# Side-chain swaps in a minibinder against PncC

The target is the nicotinamide-nucleotide amidohydrolase PncC from Lachnospiraceae.

Target sequence: MKQEEKVVEILKKHQLKLTTIESCTAGAIAARIVDVPGASEVFEQGFVTYSNEAKMRAVKVREEIFEKYGAVSGECAKEMVYGGLLEAKADIAVSATGFAGPSGGWEAPVGTVFIGCGFAKDIQVREYHLNGSRSKVREEAVACAICQLYDYLSEHFEHL

Starting binder: GRSRIDLMREAVRALHRENPELYELFMSPDPTPEQVEAVRAELRRIVSPEVFEGFEAYMASVQ

Folding the sequences together gives this model.
Amino acid sequence: MKQEEKVVEILKKHQLKLTTIESCTAGAIAARIVDVPGASEVFEQGFVTYSNEAKMRAVKVREEIFEKYGAVSGECAKEMVYGGLLEAKADIAVSATGFAGPSGGWEAPVGTVFIGCGFAKDIQVREYHLNGSRSKVREEAVACAICQLYDYLSEHFEHL
Amino acid sequence: GRSRIDLMREAVRALHRENPELYELFMSPDPTPEQVEAVRAELRRIVSPEVFEGFEAYMASVQ
């Protein structure tokens, strides 16, 4: 069973609503989730926030985060989750922000991707260093996001 | 039995329904201690003791 199928199964069992807040992955995390039959029971809305301004407008990332840490940072990934939870009225969120290439930025080298996920007040942020072409980095980022979300959900419900 | 996640979800949804302003504060990344206290006080008022205890246990587990 694919990891996204396991994710949707857990979300359905616990009647949880997931949202996604994507920058470099540009909606591909959401697409992976909706490939699962029955995903509409657990997924209503995702956000594609491809610019800093979009992150501020759509999911309330504070402007100071970009100045202090940059958009490709754990701090930004965490605020994307909080904003997504609020704006989508979701129970759990996953965010992705990173540099797929060909270049990075002042805050991180190319291939750096931060993925945040979790419930309110319990957000797990991970930093990934991915290799390859722009499209390969984006594909791997999606796989990492789904894996991290599955691991997070399994940890929270594994001890029933 | 209901998990801590189930109880927390019930608490958060009740807060959103009964006090949207405090719901927004709860969902913000950096609430003040006074704001956190206000959320607690409101939850104690609007949810059952079981749900409130679950919320508190959840918050303790993530600190």

All structures and effects on binding described here are computed predictions, not measurements.

## 1. I5V

The I5V variant is predicted to bind about as well as the starting design, which remains the running best. In the binder's first helix, valine rests against target Phe119, His156 and Phe157, just as isoleucine does, and binder Asp6 gains a hydrogen bond to target His14. This aromatic patch seems to accept either branched aliphatic side chain.

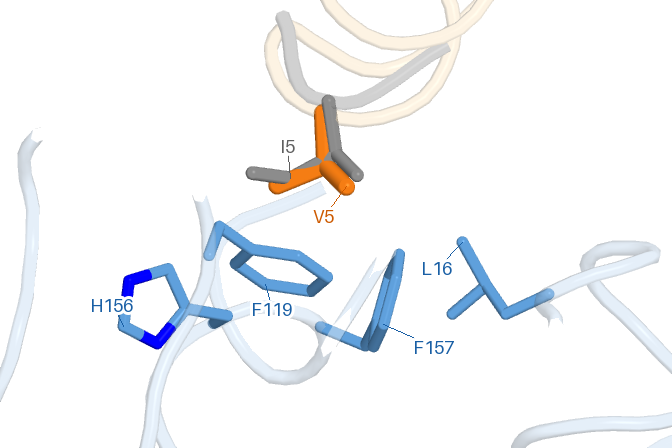
I5V beside target Leu16, Phe119, His156 and Phe157, with the old side chain gray, the new one orange and target residues blue. Throughout, dashed lines are the polar contacts of just the one model drawn; the text goes by what most predictions agree on, which may be fewer bonds.

## 2. R13L and M27I

The model says R13L and M27I together weaken the interface. In the running best, Arg13 forms a salt bridge with target Asp91, and Met27, in the second helix, lies against target Leu85, Leu86 and Ala120. The variant cannot be placed reliably on the target. Leucine cannot keep the salt bridge, a plausible cost, but neither swap can be blamed alone.

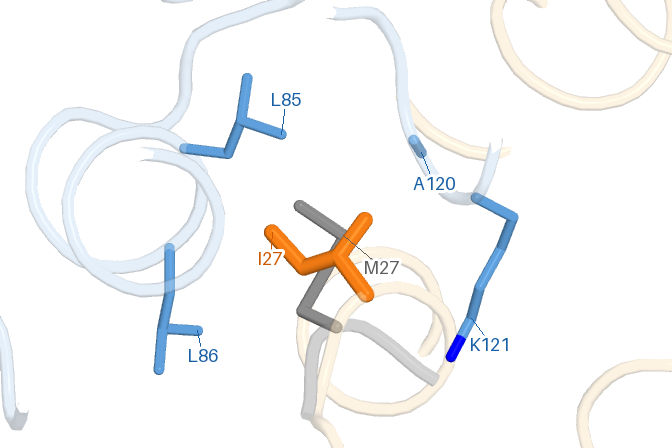
M27I with target Leu85, Leu86, Ala120 and Lys121.

## 3. H16R

In the prediction, H16R renders the binder far stickier toward the target. His16, in the first helix, simply rests against target Lys89. Arginine keeps that contact and adds a hydrogen bond to the lysine's backbone, probably because its longer side chain brings a donor within reach of the carbonyl. This variant becomes the running best.

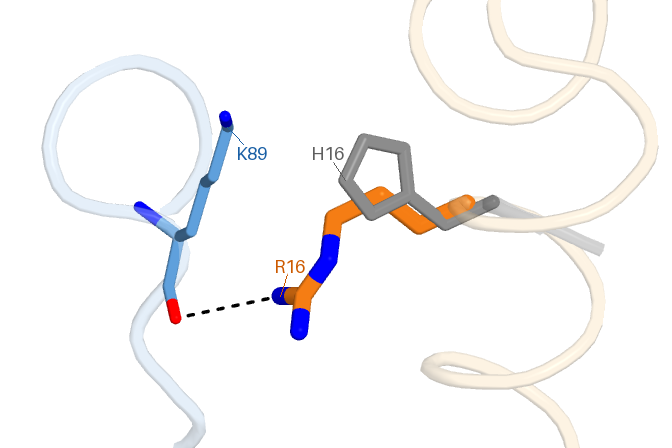
H16R beside target Lys89.

## 4. V62D

The V62D variant is a weaker predicted binder than the running best. Val62, in the binder's fourth helix, touches target Lys121 and Asp122. Aspartate hydrogen-bonds to the backbone of Asp122 but gives up Lys121 and brings two negative charges together. Their repulsion may outweigh the new bond.

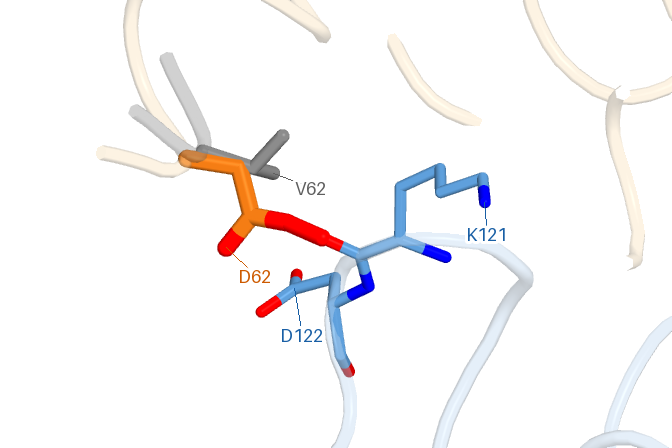
V62D with target Lys121 and Asp122.

## 5. S28Q

According to the model, S28Q leaves the interface about as strong as before, and the swap is not kept. This binder loop residue hydrogen-bonds to target Lys121 through its own backbone, which serine and glutamine can both do.

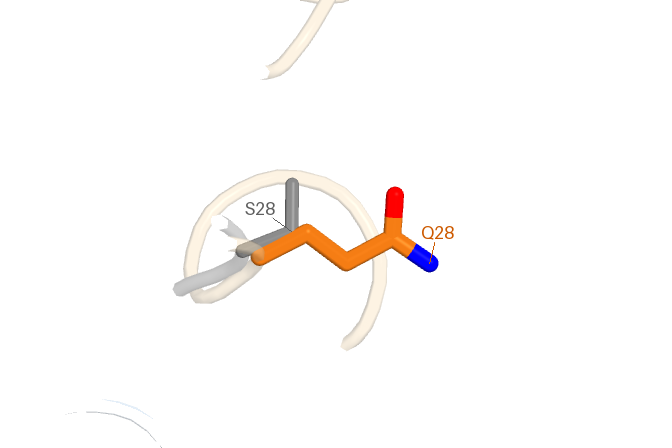
S28Q, with no target residue near enough to be drawn.

## 6. R9W

R9W is expected to make the binder far less sticky. Arg9, in the first helix, hydrogen-bonds to the backbone of target His14 and touches Gln15, Leu16 and Asp91. Tryptophan trades the first two partners for target Phe119 and Phe157. Elsewhere, binder Ile5 leaves Phe119 and binder Asp30 loses its salt bridge to target Arg62, suggesting that the bulky ring disturbs the wider fit.

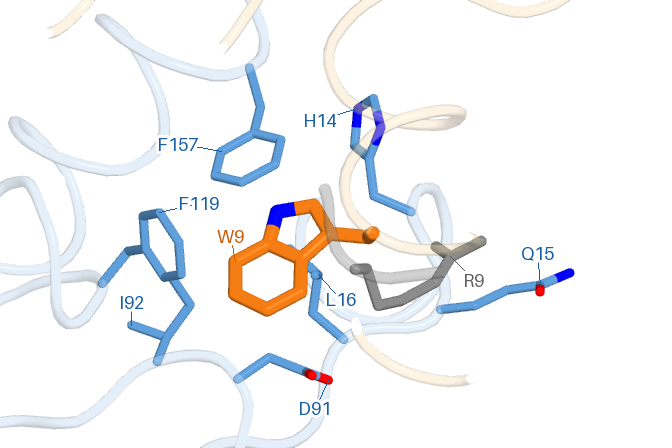
R9W amid target His14, Gln15, Leu16, Asp91, Phe119 and Phe157.

## 7. V62F

The V62F variant is computed to bind more weakly than the running best. Phenylalanine stays against target Asp122 but exchanges Lys121 for His156. With aspartate also disfavored, this position appears to suit a compact, uncharged side chain.

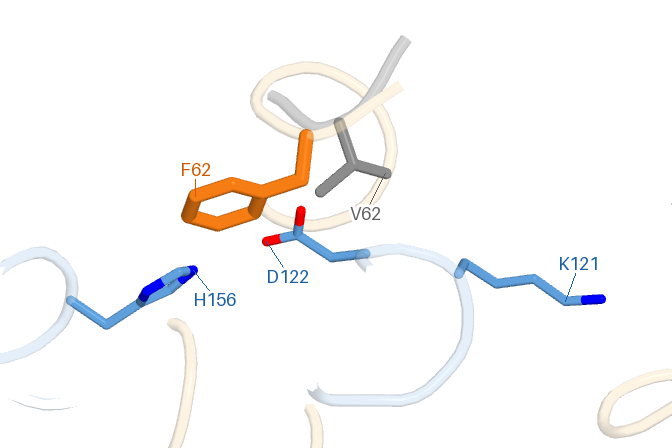
V62F near target Lys121, Asp122 and His156.

## 8. S3T

The model finds that S3T strengthens the interface, and the swap joins H16R in the running best. Ser3, in the binder's opening loop, lies against target Leu160, whereas threonine only grazes target His14 and Phe157. These contacts do not explain the gain.

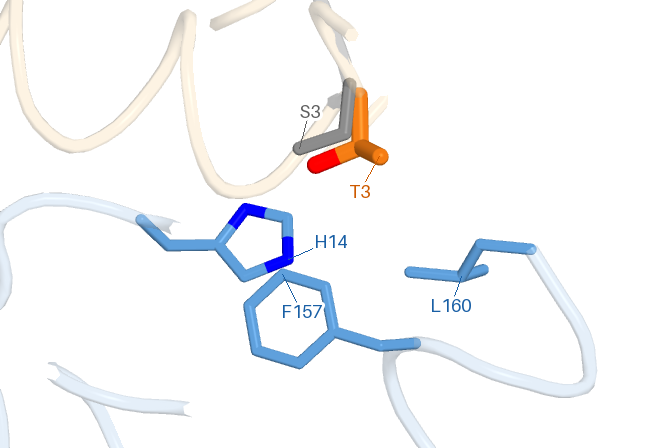
S3T with target His14, Phe157 and Leu160.

## 9. D6Y and Y58M

Together, D6Y and Y58M render the binder much less sticky in the prediction. In the first helix, Asp6 hydrogen-bonds to target His14, while tyrosine finds no lasting partner. In the fourth, Tyr58 bonds to the backbone of target Ala120, while methionine, lacking a hydroxyl, settles against target Phe119. Each swap removes a polar contact, but their shares of the loss cannot be separated.

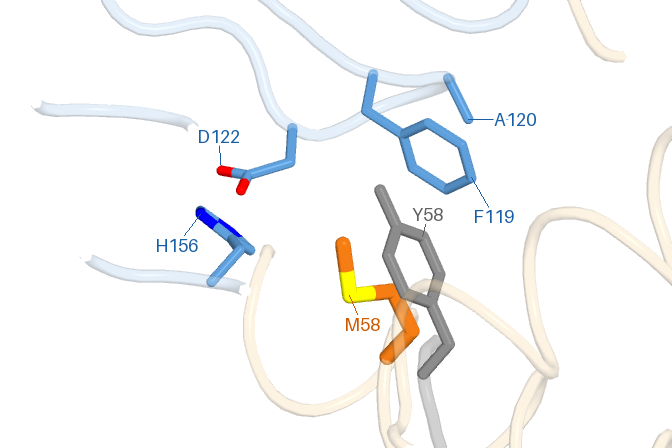
Y58M beside target Phe119, Ala120, Asp122 and His156.

## 10. D6S and R9E

The variant carrying D6S and R9E is predicted to be a far weaker binder than the running best. Both positions lose their hydrogen bonds to target His14, and Ser6 makes no stable contact. Glu9 touches target Leu16, Asp91 and Phe119, placing its negative charge beside that of Asp91. Repulsion is a likely contributor, though the serine may also matter.

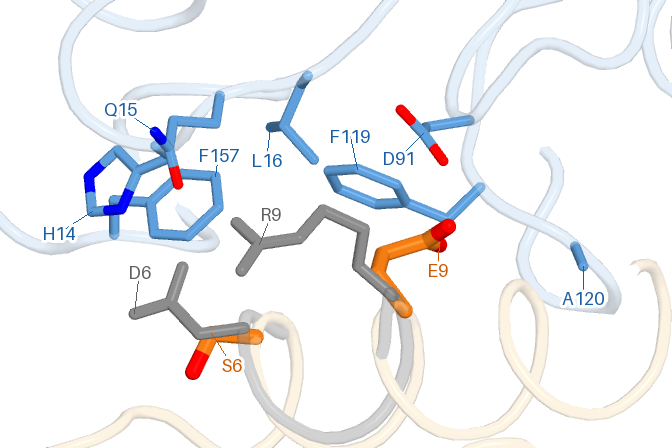
R9E and D6S with target His14, Gln15, Leu16, Asp91 and Phe119.

## 11. I5H

The model says I5H greatly weakens the interface. Histidine keeps isoleucine's contacts with target Phe119 and Phe157 and adds His156, but binder Asp6 and Arg9 part from target His14 and Gln15, respectively. A polar ring may sit less comfortably on this hydrophobic patch than an aliphatic branch.

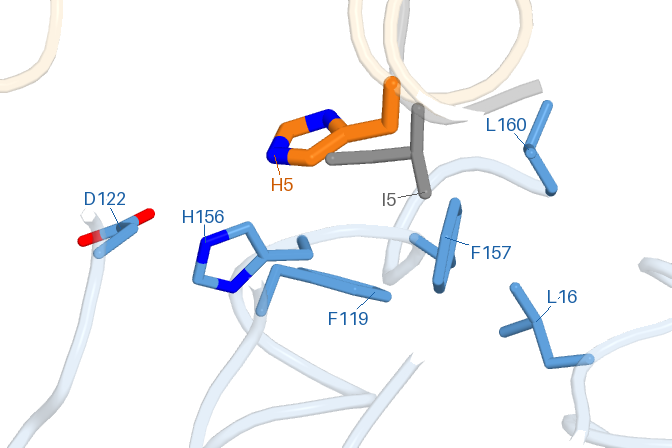
I5H among target Leu16, Phe119, His156 and Phe157.

## 12. I5R

As modelled, I5R makes the binder far less sticky. Arginine still meets target Phe119 and Phe157, yet the same neighboring contacts disappear as with histidine. Holding a charge against these nonpolar rings probably carries a desolvation cost, with no salt bridge to repay it.

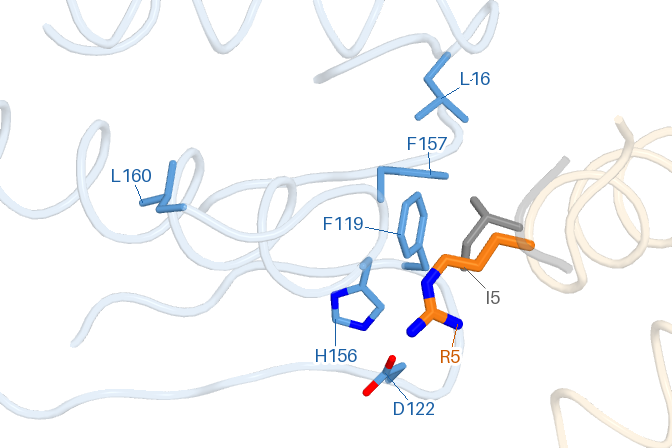
I5R near target Phe119, Asp122, His156 and Phe157.

## 13. F26Y and M27I

The variant with F26Y and M27I is a stronger predicted binder, and both second-helix swaps enter the running best. Tyr26 keeps phenylalanine's packing and backbone hydrogen bond with target Lys121. Ile27 retains target Leu85 and Leu86 and trades Ala120 for Tyr82. Binder Ile5 and Met8 gain contacts with target His156 and Phe119, respectively, while binder Ser28 and Tyr58 lose hydrogen bonds. Better hydrophobic packing may explain the gain, but the credit belongs to the pair.

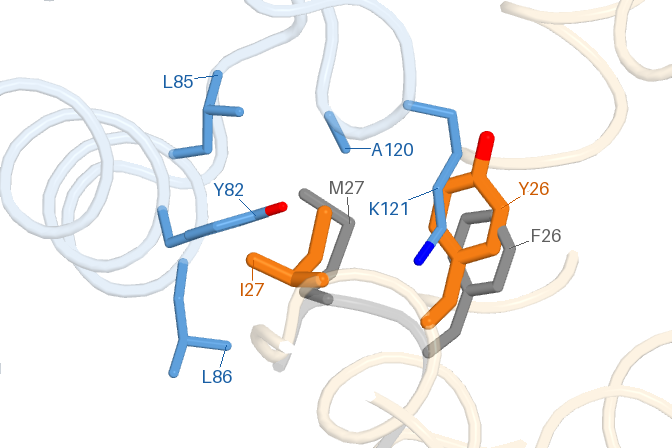
M27I and F26Y with target Tyr82, Leu85, Leu86, Ala120 and Lys121.

## 14. I5Y

In the model, I5Y weakens the interface. Tyrosine touches target Phe119, His156 and Phe157, as isoleucine does, and binder Ser28 and Tyr58 even recover their hydrogen bonds. The contacts alone do not explain the loss, though it fits a preference for smaller aliphatic side chains here.

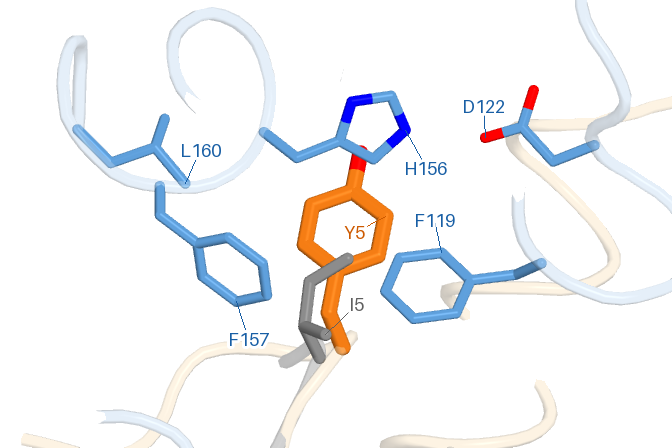
I5Y against target Phe119, His156 and Phe157.

## 15. E24Q

E24Q is predicted to leave the binder less sticky. Glutamate and glutamine both rest on target Leu86 from the second helix, so packing offers no explanation. The swap removes a negative charge, which might matter at longer range.

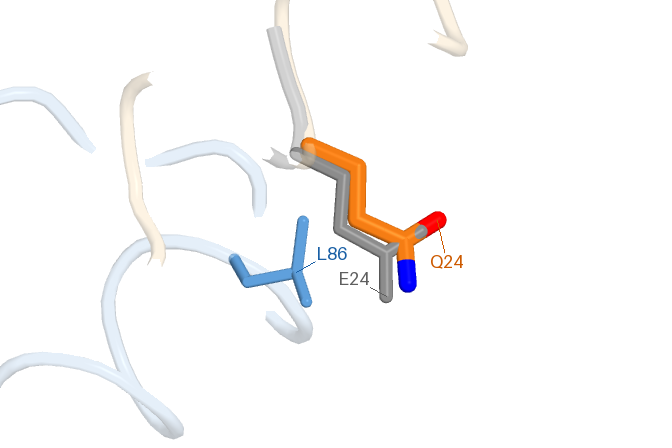
E24Q beside target Leu86.

## 16. T3R

The T3R variant is expected to bind more weakly than the running best. Where threonine only brushes the target, arginine hydrogen-bonds to the backbone of target Phe157. However, binder Asp6 loses its bond to target His14, and binder Arg9 and Arg16 lose packing against target Gln15 and Lys89, respectively. The long side chain may win its bond by shifting the first helix.

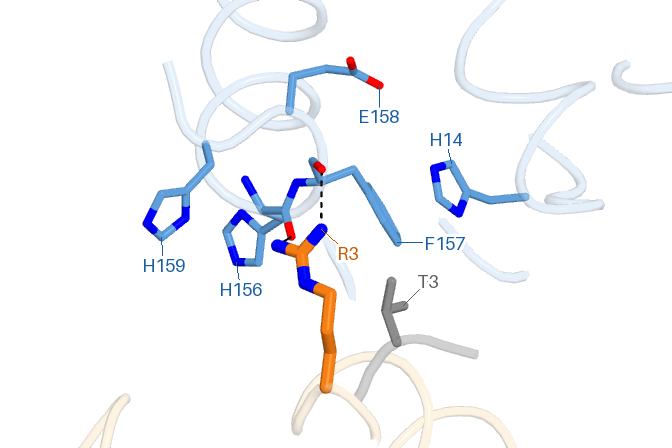
T3R with target His14, His156, Phe157, Glu158 and His159.

## 17. Y26I and I27L

The model has Y26I and I27L weakening the interface sharply. Ile26 keeps the backbone hydrogen bond to target Lys121 but loses the packing that the ring provides. Leu27 holds target Leu85 and Leu86 while exchanging Tyr82 for Ala120. Either lost contact could matter, and the paired swaps do not show which.

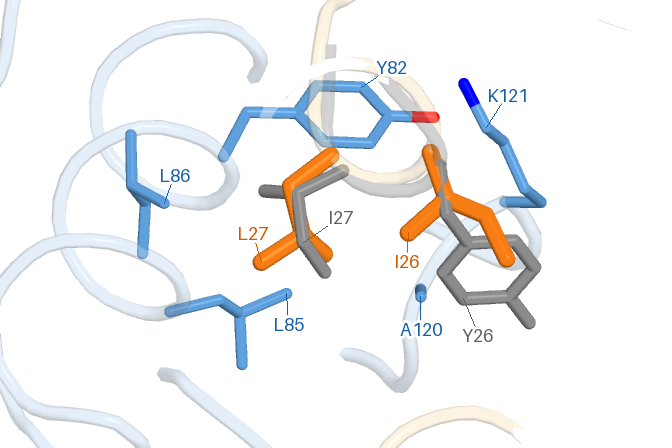
I27L and Y26I with target Tyr82, Leu85, Leu86, Ala120 and Lys121.

## 18. R9L

In the prediction, R9L leaves the binder about as sticky as before, so arginine stays. Leucine keeps target Leu16 and gains Asp91 and Phe119, while the Gln15 contact and the hydrogen bonds from binder positions 6 and 9 to target His14 vanish. Nonpolar packing of moderate bulk can apparently stand in for those bonds.

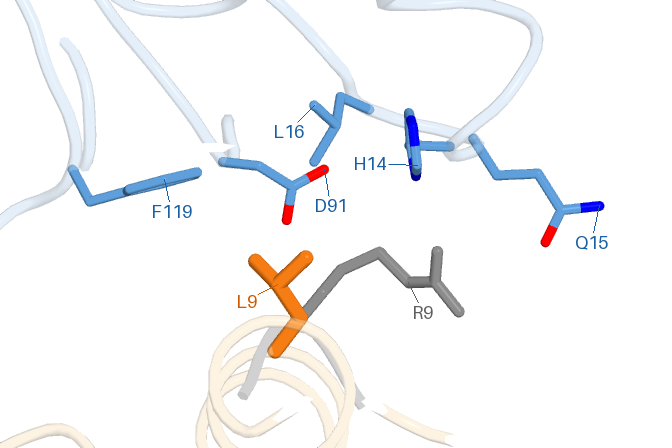
R9L amid target His14, Gln15, Leu16, Asp91 and Phe119.

## What the target asks of a binder

The best design overall is variant 13, which carries S3T, H16R, F26Y and M27I. It is predicted to bind far better than the starting design, and its interface is modelled with confidence.

Final binder: GRTRIDLMREAVRALRRENPELYELYISPDPTPEQVEAVRAELRRIVSPEVFEGFEAYMASVQ

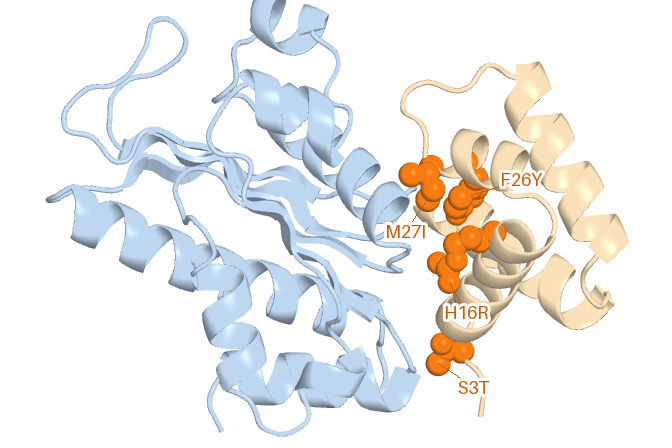
The final complex, with the target pale blue, the binder pale orange and side chains that differ from the start as orange spheres.

Along the binder's first helix, the predictions favor arginine at position 16, which reaches the backbone of target Lys89 and gives the largest single gain. Position 5 suits isoleucine or valine against target Phe119, His156 and Phe157. Position 9 accepts arginine or leucine beside target Leu16, so hydrogen bonding to target His14 appears replaceable. Binder Arg13 pairs with target Asp91, although its contribution is never isolated.

In the second helix, the favored combination is tyrosine at 26, against target Lys121, with isoleucine at 27, against target Tyr82, Leu85 and Leu86. Glutamate is preferred to glutamine at 24. Near the ends of the chain, small branched residues fare best: threonine at 3 and valine at 62.

The predictions disfavor charged or aromatic side chains at position 5, tryptophan at 9, arginine at 3, phenylalanine at 62, and acidic groups beside target Asp122 and probably Asp91. An added hydrogen bond appears to help only when the surrounding packing and charge remain compatible.